The target is small ribosomal subunit protein bS6 from Katanobacteria.

Target sequence: MKKYELMLIANIDLGEQGAKDFFVSVKDMIQKMEGAIVREDYWGKRKFAYEIKGKSEGFYSVLEVTLESASLADLKTKLNRTSGVVRYLITALAK

Starting minibinder: QSRFEVLAIFIAMQDEFDENYEGFDEEFDRFEEEIDESEEEPSDEELDRRMLEFFREFAKRHGVDPEIMERFEALLQ

Computed backbone of the complex, before any changes:
Amino acid sequence: MKKYELMLIANIDLGEQGAKDFFVSVKDMIQKMEGAIVREDYWGKRKFAYEIKGKSEGFYSVLEVTLESASLADLKTKLNRTSGVVRYLITALAK
Amino acid sequence: QSRFEVLAIFIAMQDEFDENYEGFDEEFDRFEEEIDESEEEPSDEELDRRMLEFFREFAKRHGVDPEIMERFEALLQ
Repeated sequence: MKKYELMLIANIDLGEQGAKDFFVSVKDMIQKMEGAIVREDYWGKRKFAYEIKGKSEGFYSVLEVTLESASLADLKTKLNRTSGVVRYLITALAK
Repeated sequence: QSRFEVLAIFIAMQDEFDENYEGFDEEFDRFEEEIDESEEEPSDEELDRRMLEFFREFAKRHGVDPEIMERFEALLQ
């Protein structure tokens, strides 16, 4: 188990409730991989300093999670297939 | 710059490079694995430095227009 920081940007078109539901689904994905959610910091709707995938706004959340490093590729694959994700960034946080 | 703004700029850089340069995704995955294997606990400042260094080195090796890197680095100031 290692710690990771995951920034998620949900599509503005989901609306706030849709974005929150989406963030719950990501937490569920992590828990199903036997990971844990250590901390969640929901930032809400934010304007980007630069356009991302043709959008100037999105819903942001930052998660601190624990996950087996072997499961990281599967998580990335699932996020890449999720249409509500504008983008994500995963960084390793060594203990 | 807040931590949130720095992360948002890195995500924009990731999007730009992934959209326009073959092999970026594989190299970025390898970069993340190297941080993961180090078992060091990087400070936010150290992580930002390593992330920026990765983009700079990728841009040099792949002939990315220097103006693109200049724009992103200006946003980080």

Every structure and binding outcome here is a prediction, with no laboratory measurement behind it.

## Mutant 1: E19R and E41Q

Binder E19 sits in helix 1 and E41 in a loop. Their contacts are unknown because the starting design cannot be placed reliably on the target. The mutant is predicted to bind more tightly and becomes the parent. Q41 rests against target A94, while R19 finds no consistent partner. Both mutations make a very acidic binder less negative, which may help, but their effects cannot be separated.

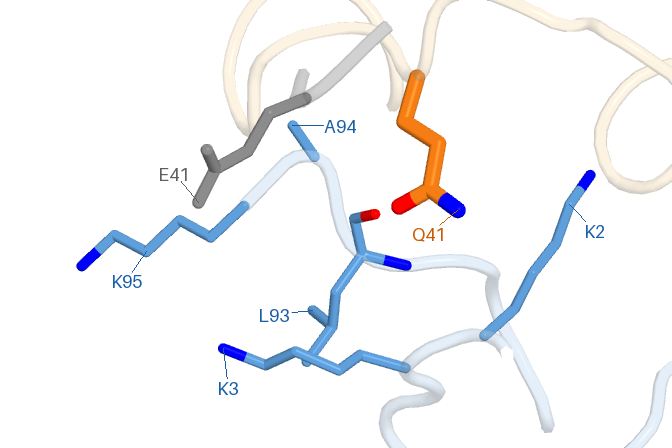
E41Q near target L93, A94 and K95, with the old side chain gray, the new one orange and target residues blue. Each close-up shows one of several predicted models, with close polar atoms joined by dashes; only those that persist from model to model count as bonds in the text.

## Mutant 2: Q41L and L47S

Binder Q41 lies against target A94, and L47, in helix 3, grazes target A92 and A94. Predicted binding is about unchanged, so the parent stays. L41 spreads over the target's last residues, L93, A94 and K95, while S47 only brushes T91 and A92. Added nonpolar contact at one position may offset a smaller side chain at the other.

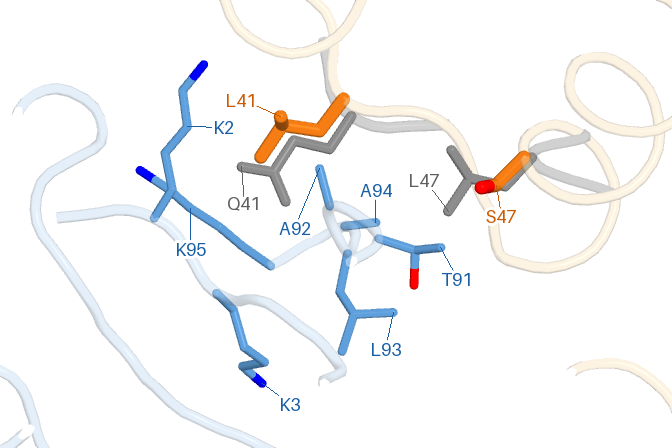
Q41L and L47S beside target T91, A92, L93, A94 and K95.

## Mutant 3: E16Y and I68V

Neither binder E16 (helix 1) nor I68 (helix 4) has a lasting contact with the target. Tighter binding is predicted, and both mutations are carried forward. Y16 and V68 have no consistent partners in this model either, so direct contacts do not explain the gain.

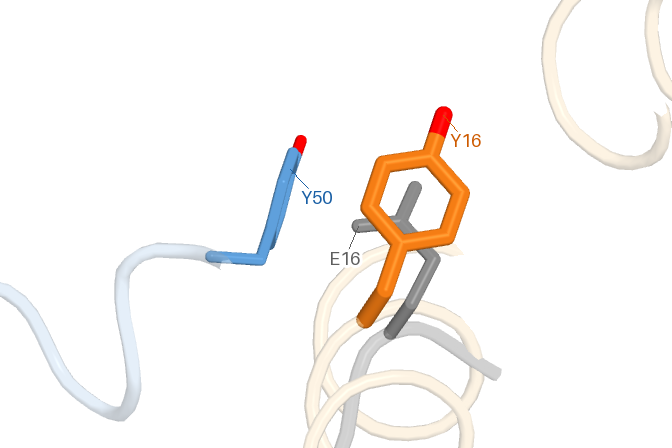
E16Y and target Y50.

## Mutant 4: D18M

Binder D18, in helix 1, lies against target R87 and forms a salt bridge with it. The mutant is predicted to bind more weakly and is dropped. M18 still touches R87 but cannot pair with its charge. The lost salt bridge probably outweighs a new hydrogen bond from binder R71 to target Y50.

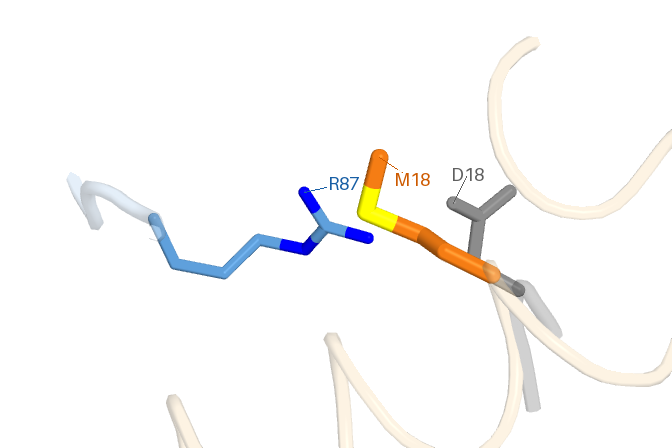
D18M and target R87.

## Mutant 5: F4W

Binder F4, in helix 1, nestles among target M7, W43, R46 and Y60 on the strands. With tryptophan there, the design is predicted to bind far more weakly, and the parent is kept. The mutant no longer settles into a reliable position on the target. The larger indole ring may not fit where the phenyl ring sat.

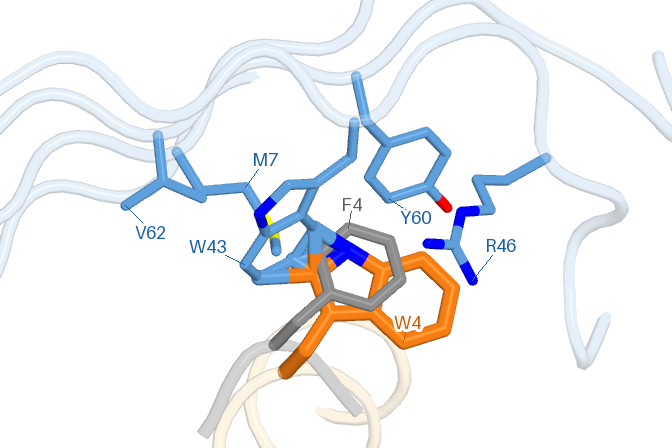
F4W among target M7, W43, R46, Y60 and V62.

## Mutant 6: E37I

Binder E37, in helix 2, makes only glancing contact with target K2. Predicted binding weakens, and the mutation is discarded. I37 has no regular partner on the target. The contacts explain little, though losing a negative charge near the lysine could contribute.

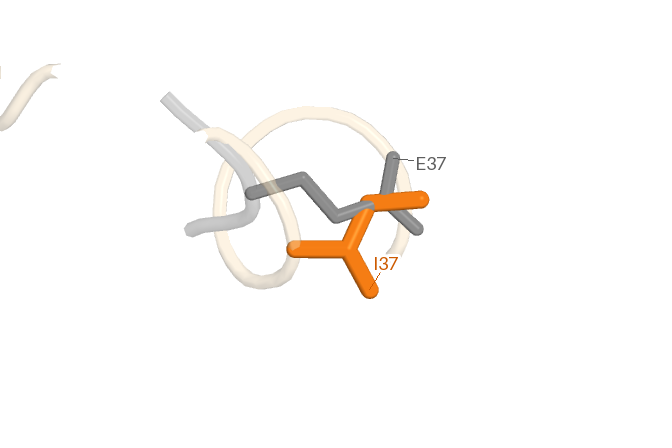
E37I, with no target residue near enough to be drawn.

## Mutant 7: R3K and I11M

Both positions are in binder helix 1. R3 forms a salt bridge with target E5, and I11 sits against target M7, I9, R87, Y88 and L89. The pair is predicted to bind more weakly and is not kept. Its placement on the target becomes uncertain, leaving no contacts to interpret. Either the shorter cation or the more flexible methionine could be responsible.

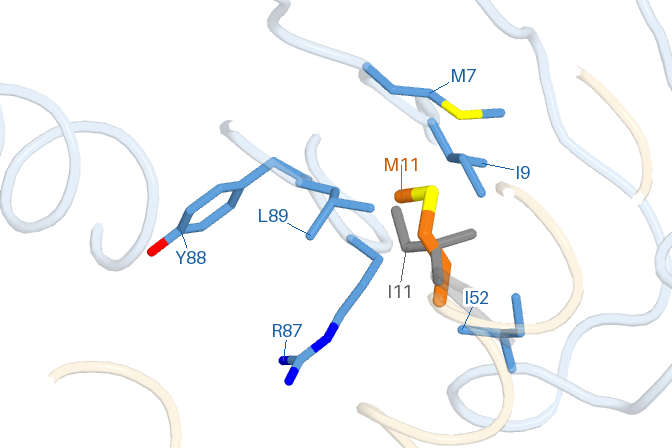
I11M near target M7, I9, R87, Y88 and L89.

## Mutant 8: I11V and I35L

Binder I11 covers the largely nonpolar patch around target M7, I9 and L89, while I35, in helix 2, skims target A92. The mutant is predicted to bind about as tightly as the parent, which stays. V11 keeps its contacts except for target Y88, and L35 loses steady contact. Binder A8 now meets target M7, and Q41 reaches L93. The patch appears to tolerate a smaller branched side chain.

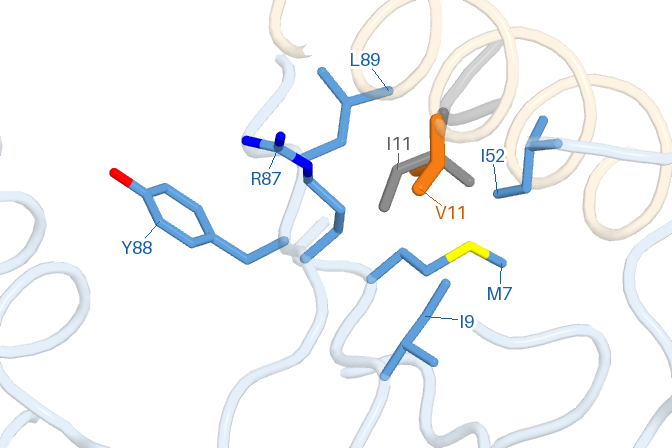
I11V near target M7, I9, R87 and L89.

## Mutant 9: D44P

Binder D44, at the start of helix 3, lightly touches target L93 and A94. This mutant is predicted to bind far more tightly and takes over as the parent. P44 itself only grazes L93, but other binder residues gain contacts: I35 with target T91, Q41 with L93, and D36 through a hydrogen bond to S69. Proline suits the first turn of a helix and restricts the backbone, so it may hold this region in a shape that fits the target.

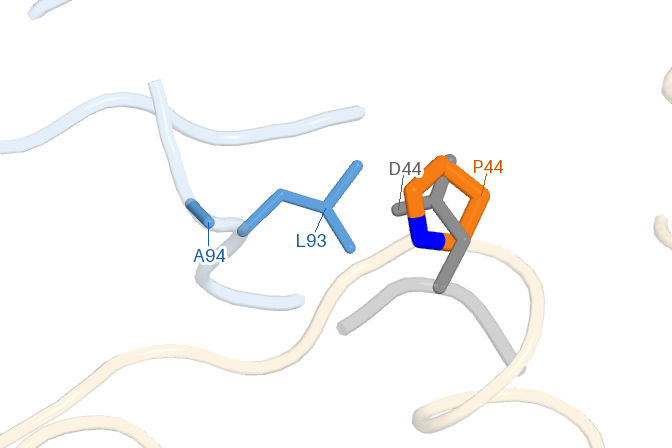
D44P beside target L93 and A94.

## Mutant 10: L47F and F72E

In the parent, binder L47 contacts target T91 and L93, and F72, in helix 4, leans on Y50 in a target loop. Much weaker binding is predicted, so neither mutation is retained. F47 touches A92 instead of L93, and E72 keeps contact with Y50 and adds a hydrogen bond. Binder P44 closes on L93, but the I35 contact with target T91 and the D36 bond to S69 disappear. Extra bulk at 47 may displace helix 2, or glutamate may be a poor substitute for an aromatic ring against tyrosine.

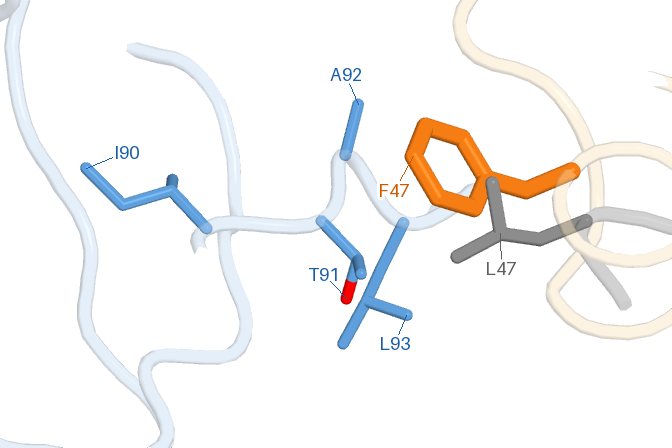
L47F near target I90, T91, A92 and L93.

## Mutant 11: F4M and D36W

Binder F4 occupies its site by target W43 and Y60. D36, in helix 2, forms a salt bridge and a backbone hydrogen bond with target K2, lies against Y4, and hydrogen-bonds to Y4 and S69. The mutant is predicted to bind much more weakly and is set aside. M4 touches only target W43 and V62, while W36 trades the polar network for contact with L72 and I90. Binder I11, I35 and L47 also lose contacts. The missing network is a plausible cause, though F4M may share the blame.

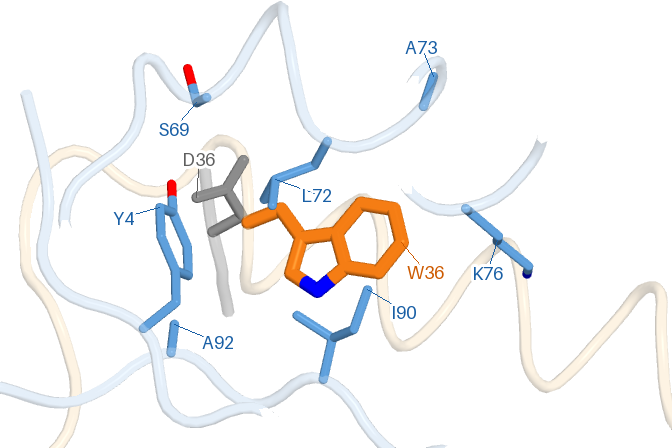
D36W near target Y4, S69, L72 and I90.

## Mutant 12: R3K

Binder R3, paired with target E5, is now changed on its own. Predicted binding falls sharply, and arginine stays. K3 preserves the salt bridge, yet binder L7 loses target E5, I35 loses T91 and D36 loses S69, while A8 gains Y60. Arginine's reach and broad guanidinium group may set the binder's position in a way lysine cannot. R3K could therefore account for the loss in mutant 7, although that had a different parent.

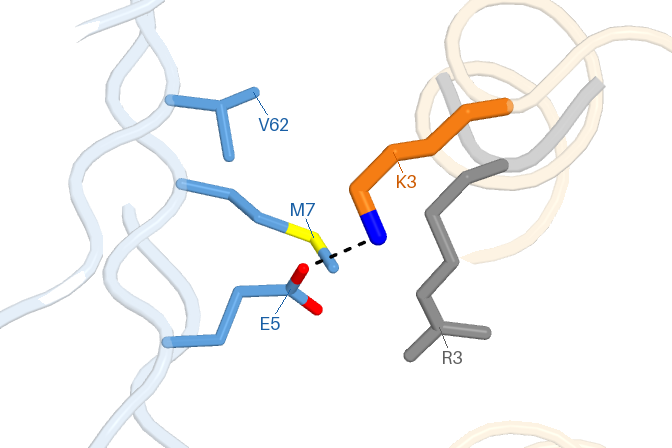
R3K near target E5, M7 and V62.

## Mutant 13: Q14R and D36N

Binder Q14, in helix 1, rests on target R87, and D36 bonds to target K2, Y4 and S69. The combination is predicted to bind far more weakly, leaving the parent in place. R14 hydrogen-bonds to the backbone of target Y88 but brings a positive charge close to R87. N36 keeps the backbone bond to K2 and touches L72, but loses the salt bridge and the bonds to Y4 and S69. Binder I35 and L47 lose contacts too. Both charge changes look unfavorable, and neither is isolated.

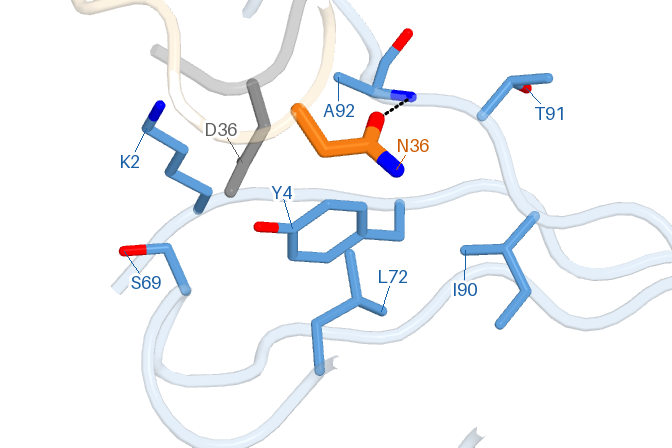
D36N near target K2, Y4, S69 and L72.

## Mutant 14: F4W and F28Y

Binder F4 contacts target M7, W43, R46 and Y60, while F28, in helix 2, lies on target L89. A large drop in binding is predicted, and the mutant is abandoned. W4 retains only W43, Y28 still touches L89, and binder D36 loses its bond to S69. Given mutant 5, tryptophan is the likelier cause, although the added hydroxyl is not tested alone.

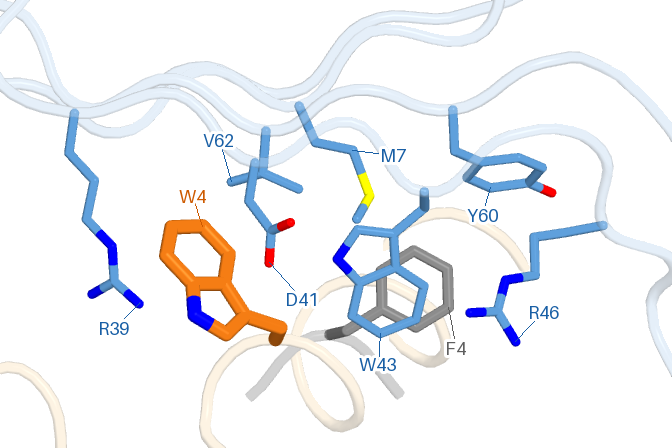
F4W near target M7, W43, R46 and Y60.

## Mutant 15: F4R and D36E

These mutations again replace binder F4, beside target W43, and D36, the partner of target K2, Y4 and S69. The mutant is predicted to bind more weakly, so the parent remains. R4 lies against W43 and forms a salt bridge with target D41. E36 keeps K2 and Y4 but loses S69. Binder L7 shifts from target E5 to W43, and D29 loses a salt bridge with target K76. The longer acid may fit its site less well, but either mutation could cause the loss.

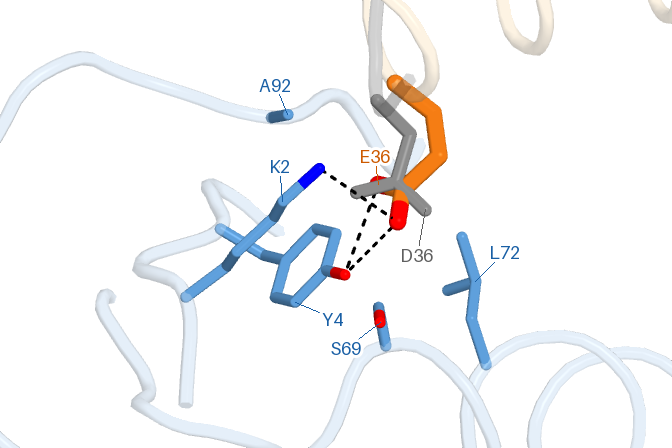
D36E near target K2, Y4 and S69.

## Mutant 16: F4R and F10I

Binder F4 starts against target M7, W43, R46 and Y60, and F10, also in helix 1, just brushes target L89. This mutant is predicted to bind more tightly and becomes the parent. R4 again pairs with target D41 and lies on W43, possibly in a cation–π interaction, while I10 remains marginal at L89. Binder A12 gains target I52, and D15 hydrogen-bonds to the K53 backbone. Binder I11 loses L89, and the L7 and D29 changes of mutant 15 recur. That comparison suggests that D36E hurts, F10I helps, or both, and it does not isolate F4R.

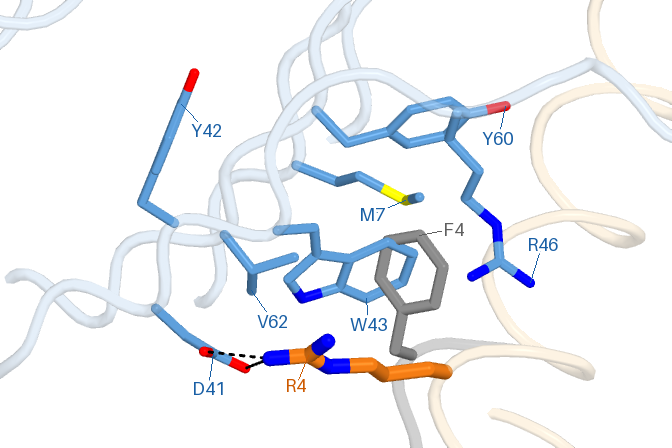
F4R near target D41, W43, R46 and Y60.

## What the predictions favor

Mutant 16 is the best design overall, with a confidently modelled interface and much tighter predicted binding than the start. It carries F4R, F10I, E16Y, E19R, E41Q, D44P and I68V.

Final sequence: QSRREVLAIIIAMQDYFDRNYEGFDEEFDRFEEEIDESEEQPSPEELDRRMLEFFREFAKRHGVDPEVMERFEALLQ

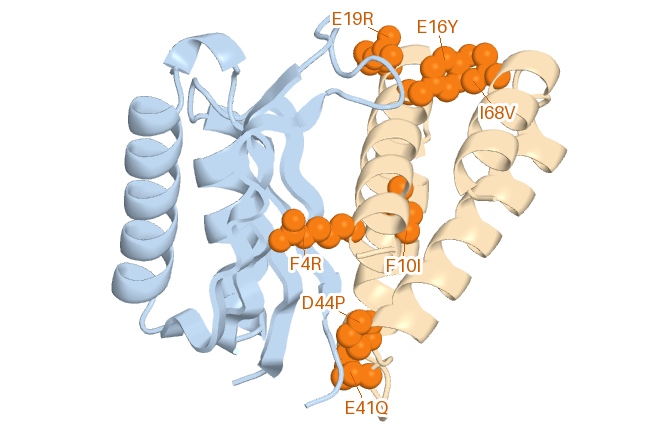
The final complex, with the target pale blue, the binder pale orange and side chains that differ from the start as orange spheres.

The predictions favor nonpolar side chains along the target's strands. Binder L7 and I11 cover the area around target M7 and I9, with valine apparently tolerated at 11. Binder F28, I35, L47 and M51 line the stretch from target L89 to L93. On the target's loop, Y50 is met by binder Y16, V68, R71 and F72.

Around these contacts, the models favor matched charges. Binder position 3 prefers arginine for target E5, and position 4 accommodates phenylalanine or, alongside I10, an arginine that reaches target D41 and W43. Binder D15 and D18 pair with target R87, E32 with K76, and D36 with K2 and Y4. Proline at binder position 44 gives the largest predicted gain, probably by shaping the backbone.

Single mutations argue against lysine at binder position 3, tryptophan at 4, methionine at 18 and isoleucine at 37. With less certainty, because they appear only in pairs, the predictions also disfavor replacing binder D36, placing a positive charge beside target R87, and combining L47F with F72E.